The binder covered a patch on a MoaD/ThiS family protein from Aminivibrio, where hydrophobic and aromatic side chains on β-strands lay between loops and the glycine-rich end of the chain. The binder was a nanobody of 117 residues. All structures and binding effects described here were computed, and none was measured.

Target: MQYTVRFFGVLAMNLGVTSGEAVVLELPENPVYGDVLDGIRERFAGHIPPSMWDEEAGCLHRGILAFGADGKFLARNRDLPLPGGGEVRFHLPLSGG

Starting nanobody: QVQLAESGGGLVQPGGSLRLSCSASGGFDIIQYVGWYRQAPGKQRELVASILLKEGGITNYADSVKGRFTISRDNVEKRVYLEMNNLKPEDTAVYYCNAVIDGDQYWGQGTQVTVSS

Co-folded model of the target and the binder:
Amino acid sequence: MQYTVRFFGVLAMNLGVTSGEAVVLELPENPVYGDVLDGIRERFAGHIPPSMWDEEAGCLHRGILAFGADGKFLARNRDLPLPGGGEVRFHLPLSGG
Amino acid sequence: QVQLAESGGGLVQPGGSLRLSCSASGGFDIIQYVGWYRQAPGKQRELVASILLKEGGITNYADSVKGRFTISRDNVEKRVYLEMNNLKPEDTAVYYCNAVIDGDQYWGQGTQVTVSS
Repeated sequence: MQYTVRFFGVLAMNLGVTSGEAVVLELPENPVYGDVLDGIRERFAGHIPPSMWDEEAGCLHRGILAFGADGKFLARNRDLPLPGGGEVRFHLPLSGG
Repeated sequence: QVQLAESGGGLVQPGGSLRLSCSASGGFDIIQYVGWYRQAPGKQRELVASILLKEGGITNYADSVKGRFTISRDNVEKRVYLEMNNLKPEDTAVYYCNAVIDGDQYWGQGTQVTVSS
């Protein structure tokens, strides 16, 4: 199935996409958050900076925050159900808020 | 360890207003996200409003509260507020503050809001 993710700010620049650009992933049926993470890794294979990935957890680095379009925070747990709003959004918060 | 405290709950008539407050012991300046959740008896806990404190203060609201509730932060008093206007009986619930610091979640004990004649 197709699923949309978006990357914002410097995180988007590091991945070579425009901030807020829809990135469409091909996922298994009935996906969970881990499938989204695997899809991201496949989509950017060979181009993900090592600092963005946590190999032990199988997730993005803990400094990268994930939210649904509904505003729900997604913890770094690969088994989470996907949030409402049909997409996941990723931010790398900067100091100065 | 960061501890969250909610305040501002109470009993109010339909159409009334309340302002909930969330404070953090020893950690407000490093909070990345605050979500206000509520749980009515027999129901699942649901997200009501959220604010992403570090990315320009992006806010989100549940459809059931849009136009009536406002989430905000006060950097001087070091609090996150939920202003609730035009309250309805269906808003009756325990309201919880959820904060994220360095990728970890923290929850308060909850504050009761009751909307009844």

Numbering runs sequentially along each chain, without an antibody scheme. Residues named from 62 to 97 belong to the target, and all others to the binder. Each round made substitutions in the template, the best design up to then, and was ranked against it.

## Round 1

D29→E/K54→M changed a CDR1 residue with no stable contact and a CDR2 lysine resting on target P93. The variant ranked higher and became the template. E29 remained free, while M54 lay against both L65 and P93. An uncharged side chain probably suited this nonpolar spot, though the substitutions were not tested separately.

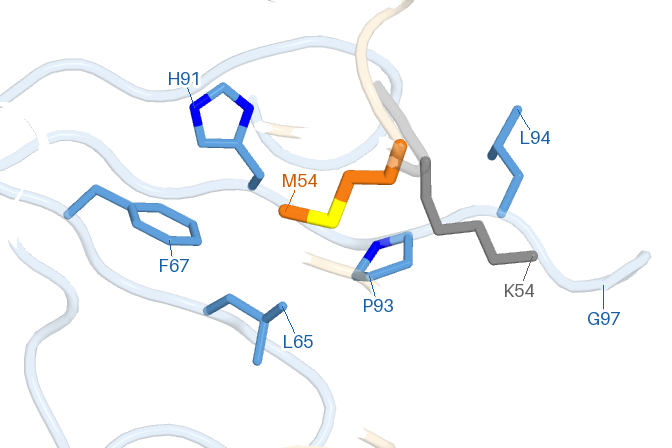
K54→M near target L65, H91 and P93, with the old side chain gray, the new one orange and target residues blue. Throughout, dashed lines are the polar contacts of just the one model drawn; the text goes by what most predictions agree on, which may be fewer bonds.

## Round 2

V100→F/G103→P/D104→Y altered CDR3, where V100 touched target F73, G103 grazed R62, L65 and F73, and D104 formed a salt bridge with R62. This design ranked far lower, with no reliable binding pose. Added bulk, a stiffened backbone or the missing charge could each have been responsible.

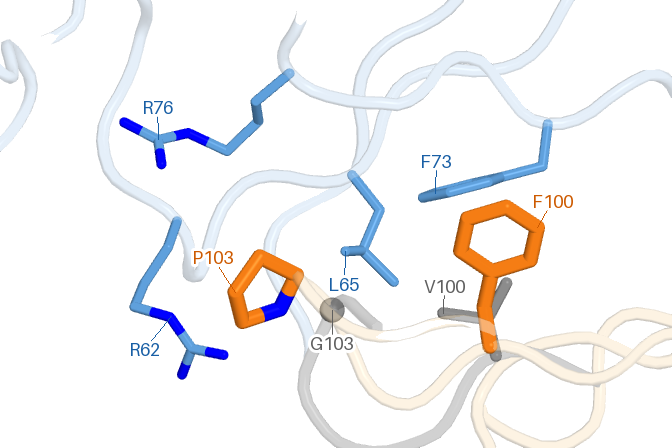
V100→F/G103→P laid onto the earlier pose, near target R62, L65 and F73.

## Round 3

L53→I/G103→Q replaced a CDR2 leucine without lasting contacts and the same CDR3 glycine. The result ranked higher, and both were carried forward. I53 stayed clear of the target, but Q103 hydrogen-bonded to the backbone of R62 and I64 and leaned on R62, L65 and R76. Its long polar side chain likely reached groups that glycine could not.

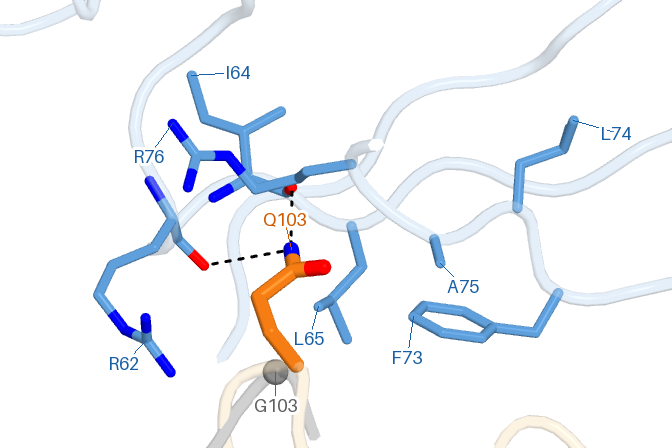
G103→Q among target R62, I64, L65 and R76.

## Round 4

Q32→R/Y33→W came next, in CDR1. Q32 had touched target L65 and P93, while Y33 lay against F67 and F73 and hydrogen-bonded to the G71 backbone. The pair ranked lower. Those contacts survived, with R32 adding a backbone bond to L94 and W33 reaching K72. However, binder L47, N60 and D102 lost contacts, suggesting that the larger residues shifted the fit.

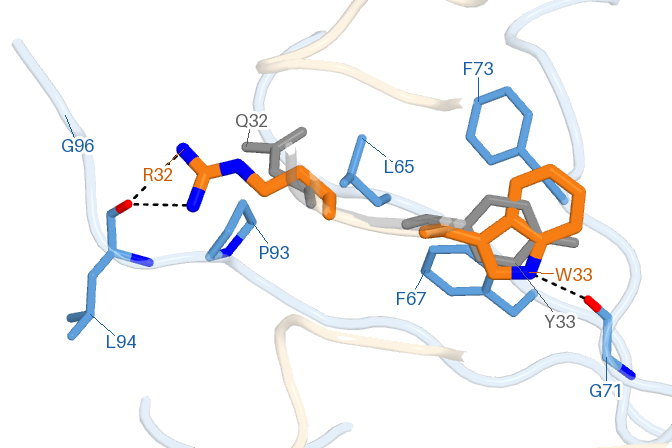
Q32→R/Y33→W near target L65, F67, F73 and P93.

## Round 5

Q32→Y/L52→K paired another change beside target L65 and P93 with one at the CDR2 leucine touching F67 and H91. The ranking fell far below the template's. Y32 kept its partners, but K52 lost H91 and sat near R89, where like charges probably repelled. CDR3 also lost its bonds to the R62 backbone.

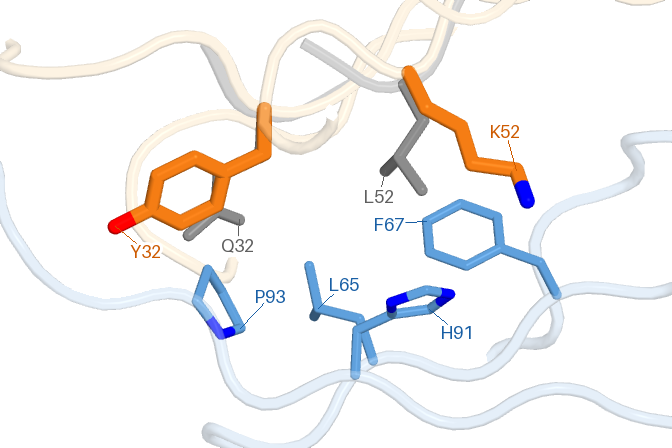
Q32→Y/L52→K beside target L65, F67, H91 and P93.

## Round 6

Y33→R/S50→H replaced both the tyrosine on target F67 and F73 and a CDR2 serine, each hydrogen-bonded to the G71 backbone. The variant ranked much lower, and its placement was uncertain. Arginine may have matched the phenylalanines poorly, or histidine may have crowded G71.

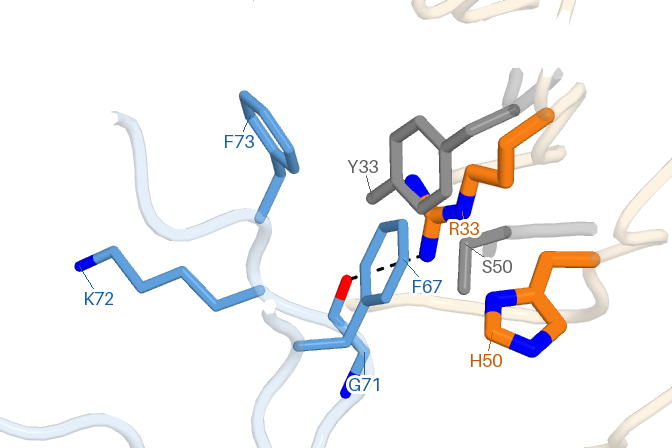
Y33→R/S50→H near target F67, G71 and F73.

## Round 7

E29→V/G57→D/Q105→E changed CDR1 and CDR2 residues lacking steady contacts, plus a CDR3 glutamine against target F73. It ranked higher, giving a new template. V29 and D57 stayed free, and E105 still touched F73, so direct contacts did not explain the gain. Binder I30 now lay along L94, S95 and G96, perhaps through a repositioned CDR1, although Q32 left L65 and CDR3 lost its bonds to the R62 backbone.

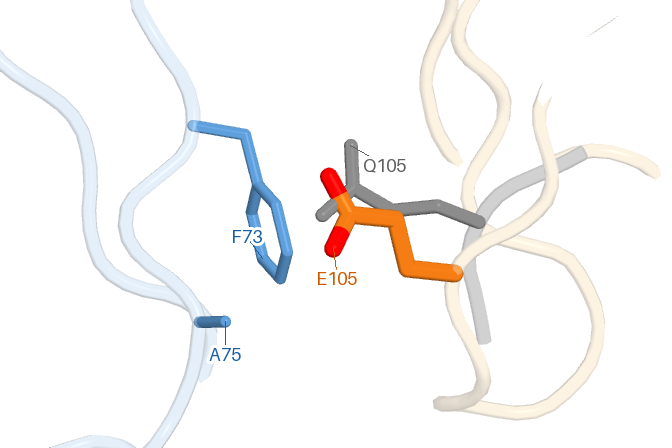
Q105→E beside target F73 and A75.

## Round 8

Q32→R/I53→L was applied where Q32 now touched target P93 and bonded to the L94 backbone, and I53 brushed both residues. A lower ranking followed. R32 contacted L65 and P93 without that bond, L53 made no stable contact, and binder I30 left L94 and S95. A looser hold on the target's tail was the likely cost.

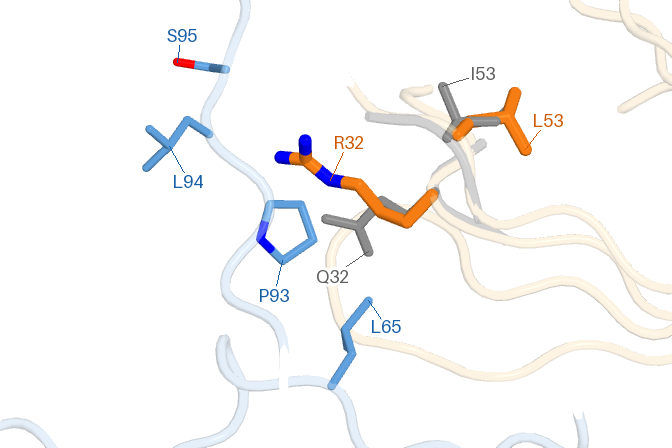
Q32→R/I53→L near target L65, P93 and L94.

## Round 9

S50→L/Q103→N exchanged the serine nestled against target G71 and the glutamine that now bonded to R62 and touched G63. This combination ranked far lower and yielded no trustworthy pose. Leucine lacked serine's hydroxyl and needed more room, while asparagine may have been too short.

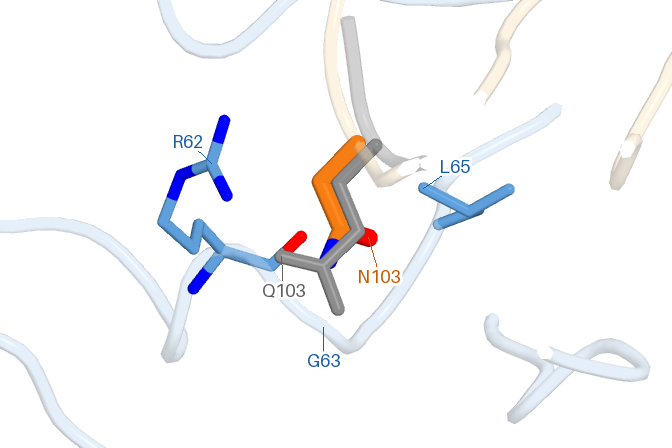
Q103→N laid onto the earlier pose, near target R62, G63 and L65.

## Round 10

V29→D/I30→Y/Q103→G involved the free valine, the isoleucine along target L94 to G96, and the glutamine at R62. The template stayed, as the variant ranked lower. D29 only skimmed the tail, Y30 retained just G96, and G103 hardly reached R62. Binder Q32 and Y33 each lost a backbone bond too, so both ends of the interface probably loosened.

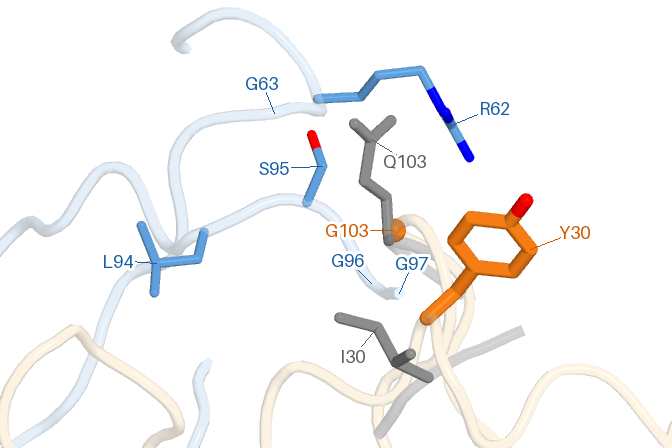
I30→Y/Q103→G near target R62, L94, S95 and G96.

## Round 11

I30→L/L52→R/D104→L changed the residues on the target's tail, on F67 and H91, and in the R62 salt bridge. It ranked much lower. R52 kept F67 and hydrogen-bonded to H91, but L30 merely brushed S95, and L104 could not pair with R62's charge. Binder Q103 also lost its bond to R62, and these losses plausibly outweighed the new contacts.

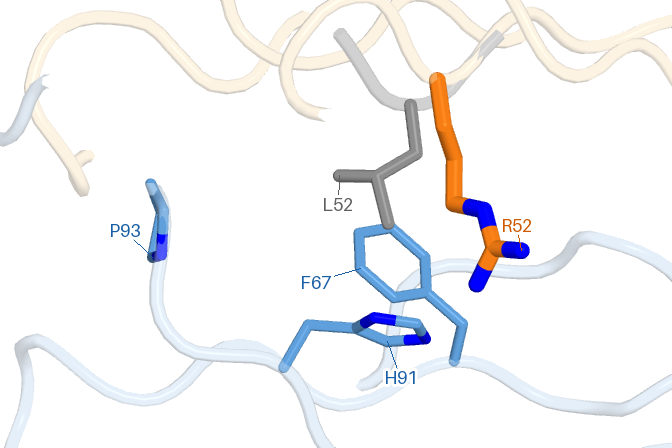
L52→R beside target F67, H91 and P93.

## Round 12

I30→D/M54→G/Q103→G removed side chains touching the target's tail, H91 and R62, respectively. The design came out lower in rank. D30 and G103 made only glancing contacts, and G54 no steady one. Lost packing was the likely cause, though no single substitution could be blamed.

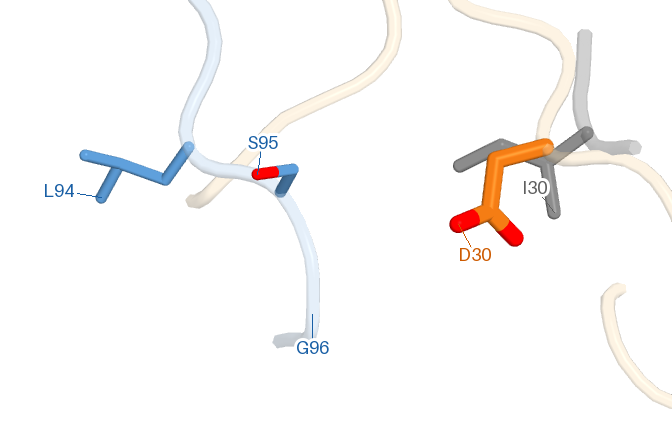
I30→D near target L94, S95 and G96.

## Round 13

Y33→L/E105→L replaced two neighbors of target F73; the tyrosine also touched F67 and by now bonded to the backbone of both G71 and F73. The pair ranked far lower, without a dependable pose. Leucine offered neither ring nor hydroxyl, so hydrophobicity alone was perhaps insufficient at position 33.

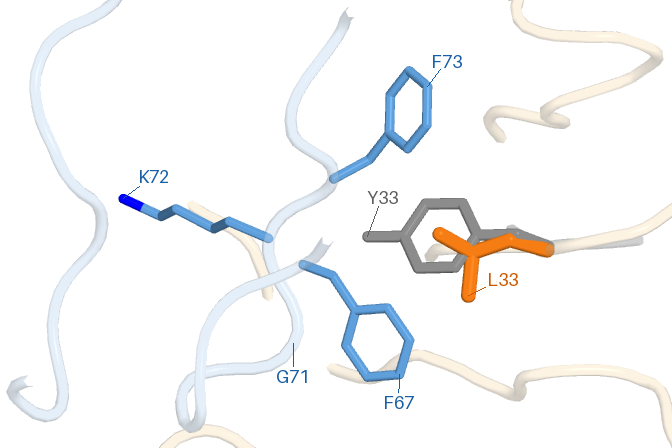
Y33→L near target F67, G71 and F73.

## Round 14

I30→L/Y33→S/I58→F changed the tail-contacting isoleucine, that same tyrosine, and a CDR2 residue grazing target H91. Its rank was far lower. S33 held only F67, while L30 and F58 scarcely touched L94 and R89, respectively. Binder S50 lost its G71 bond as well, suggesting that the center of the interface had opened.

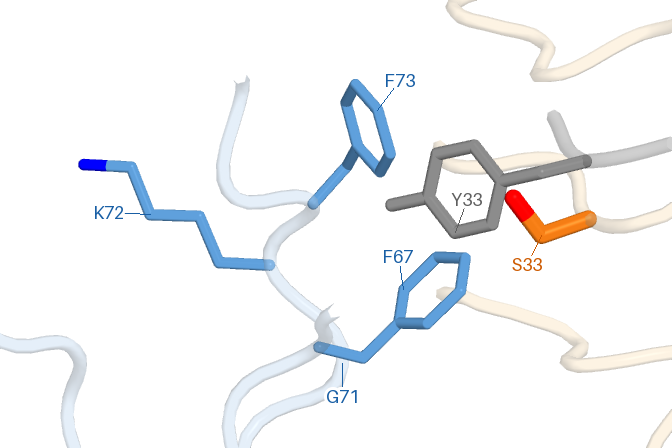
Y33→S beside target F67, G71 and F73.

## Round 15

I30→G/Q32→E/Q103→G altered both CDR1 contacts with target P93 to G96, along with the glutamine at R62. The variant ranked much lower. E32 touched L65 and P93 and bonded to S95 instead of L94, but G30 lost the tail and G103 only brushed R62. The new bond apparently could not offset the missing side chains.

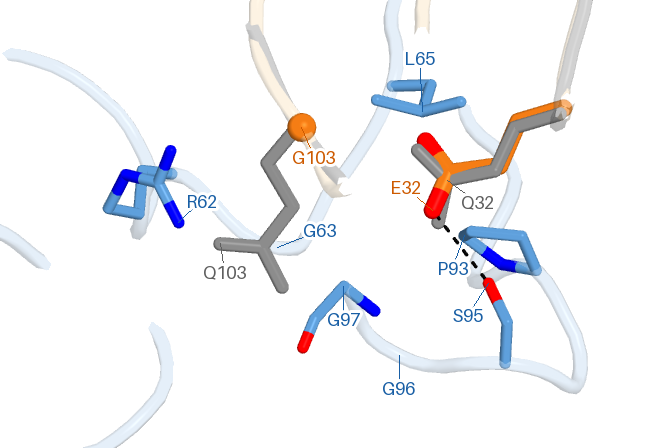
Q32→E/Q103→G near target R62, L65, P93 and S95.

## Round 16

Y33→K/I58→L replaced the tyrosine on target F67 and F73 and the isoleucine skimming H91. It ranked far lower, and no convincing pose emerged. Since I58 had contributed little contact, trading the aromatic ring for a flexible cation was the likelier cause.

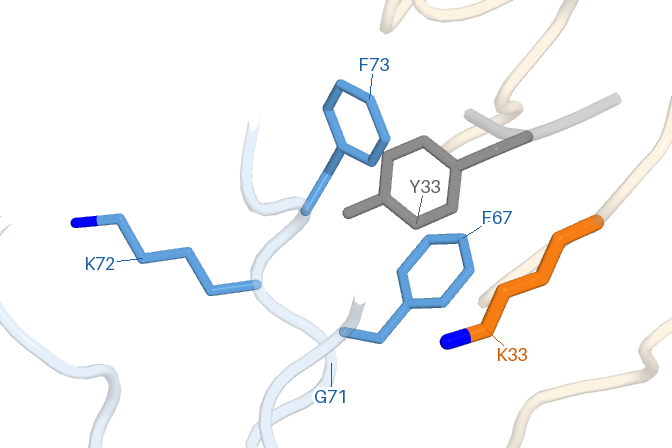
Y33→K near target F67, G71 and F73.

## The final design

The round 7 design was the best overall and ranked far higher than the start, with a confidently predicted interface. It carried D29→V/L53→I/K54→M/G57→D/G103→Q/Q105→E.

Final nanobody: QVQLAESGGGLVQPGGSLRLSCSASGGFVIIQYVGWYRQAPGKQRELVASILIMEGDITNYADSVKGRFTISRDNVEKRVYLEMNNLKPEDTAVYYCNAVIDQDEYWGQGTQVTVSS

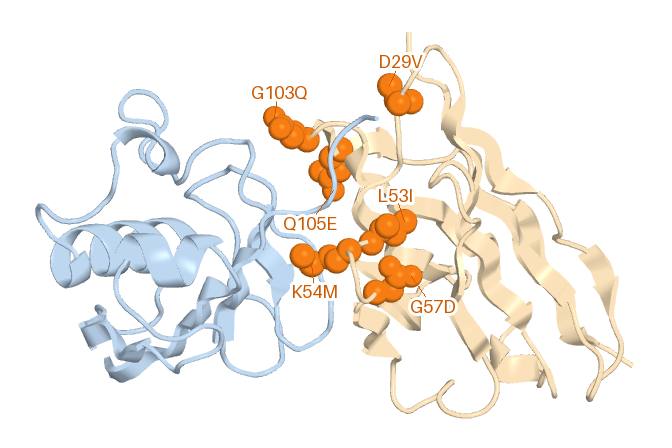
The final complex, with the target pale blue, the binder pale orange and side chains differing from the start as orange spheres.

At the center, the predictions favored binder Y33, with a ring for target F67 and F73 and hydrogen bonds to the nearby backbone. Small, polar S50 sat against G71, flanked by framework L47 and N60. Uncharged, hydrophobic L52 and M54 covered F67 and H91, while V100 and E105 met F73. At one edge, target R62 was best served by a long amide at binder position 103 and an acid at 104. At the other, I30 and Q32 held the tail through packing and a backbone bond.

The predictions disfavored designs that replaced Y33, enlarged S50, put a positive charge at 52 near target R89, shortened Q103, removed the D104 charge, or exchanged I30 or Q32. Because substitutions always came in groups, these preferences remain inferences about each position.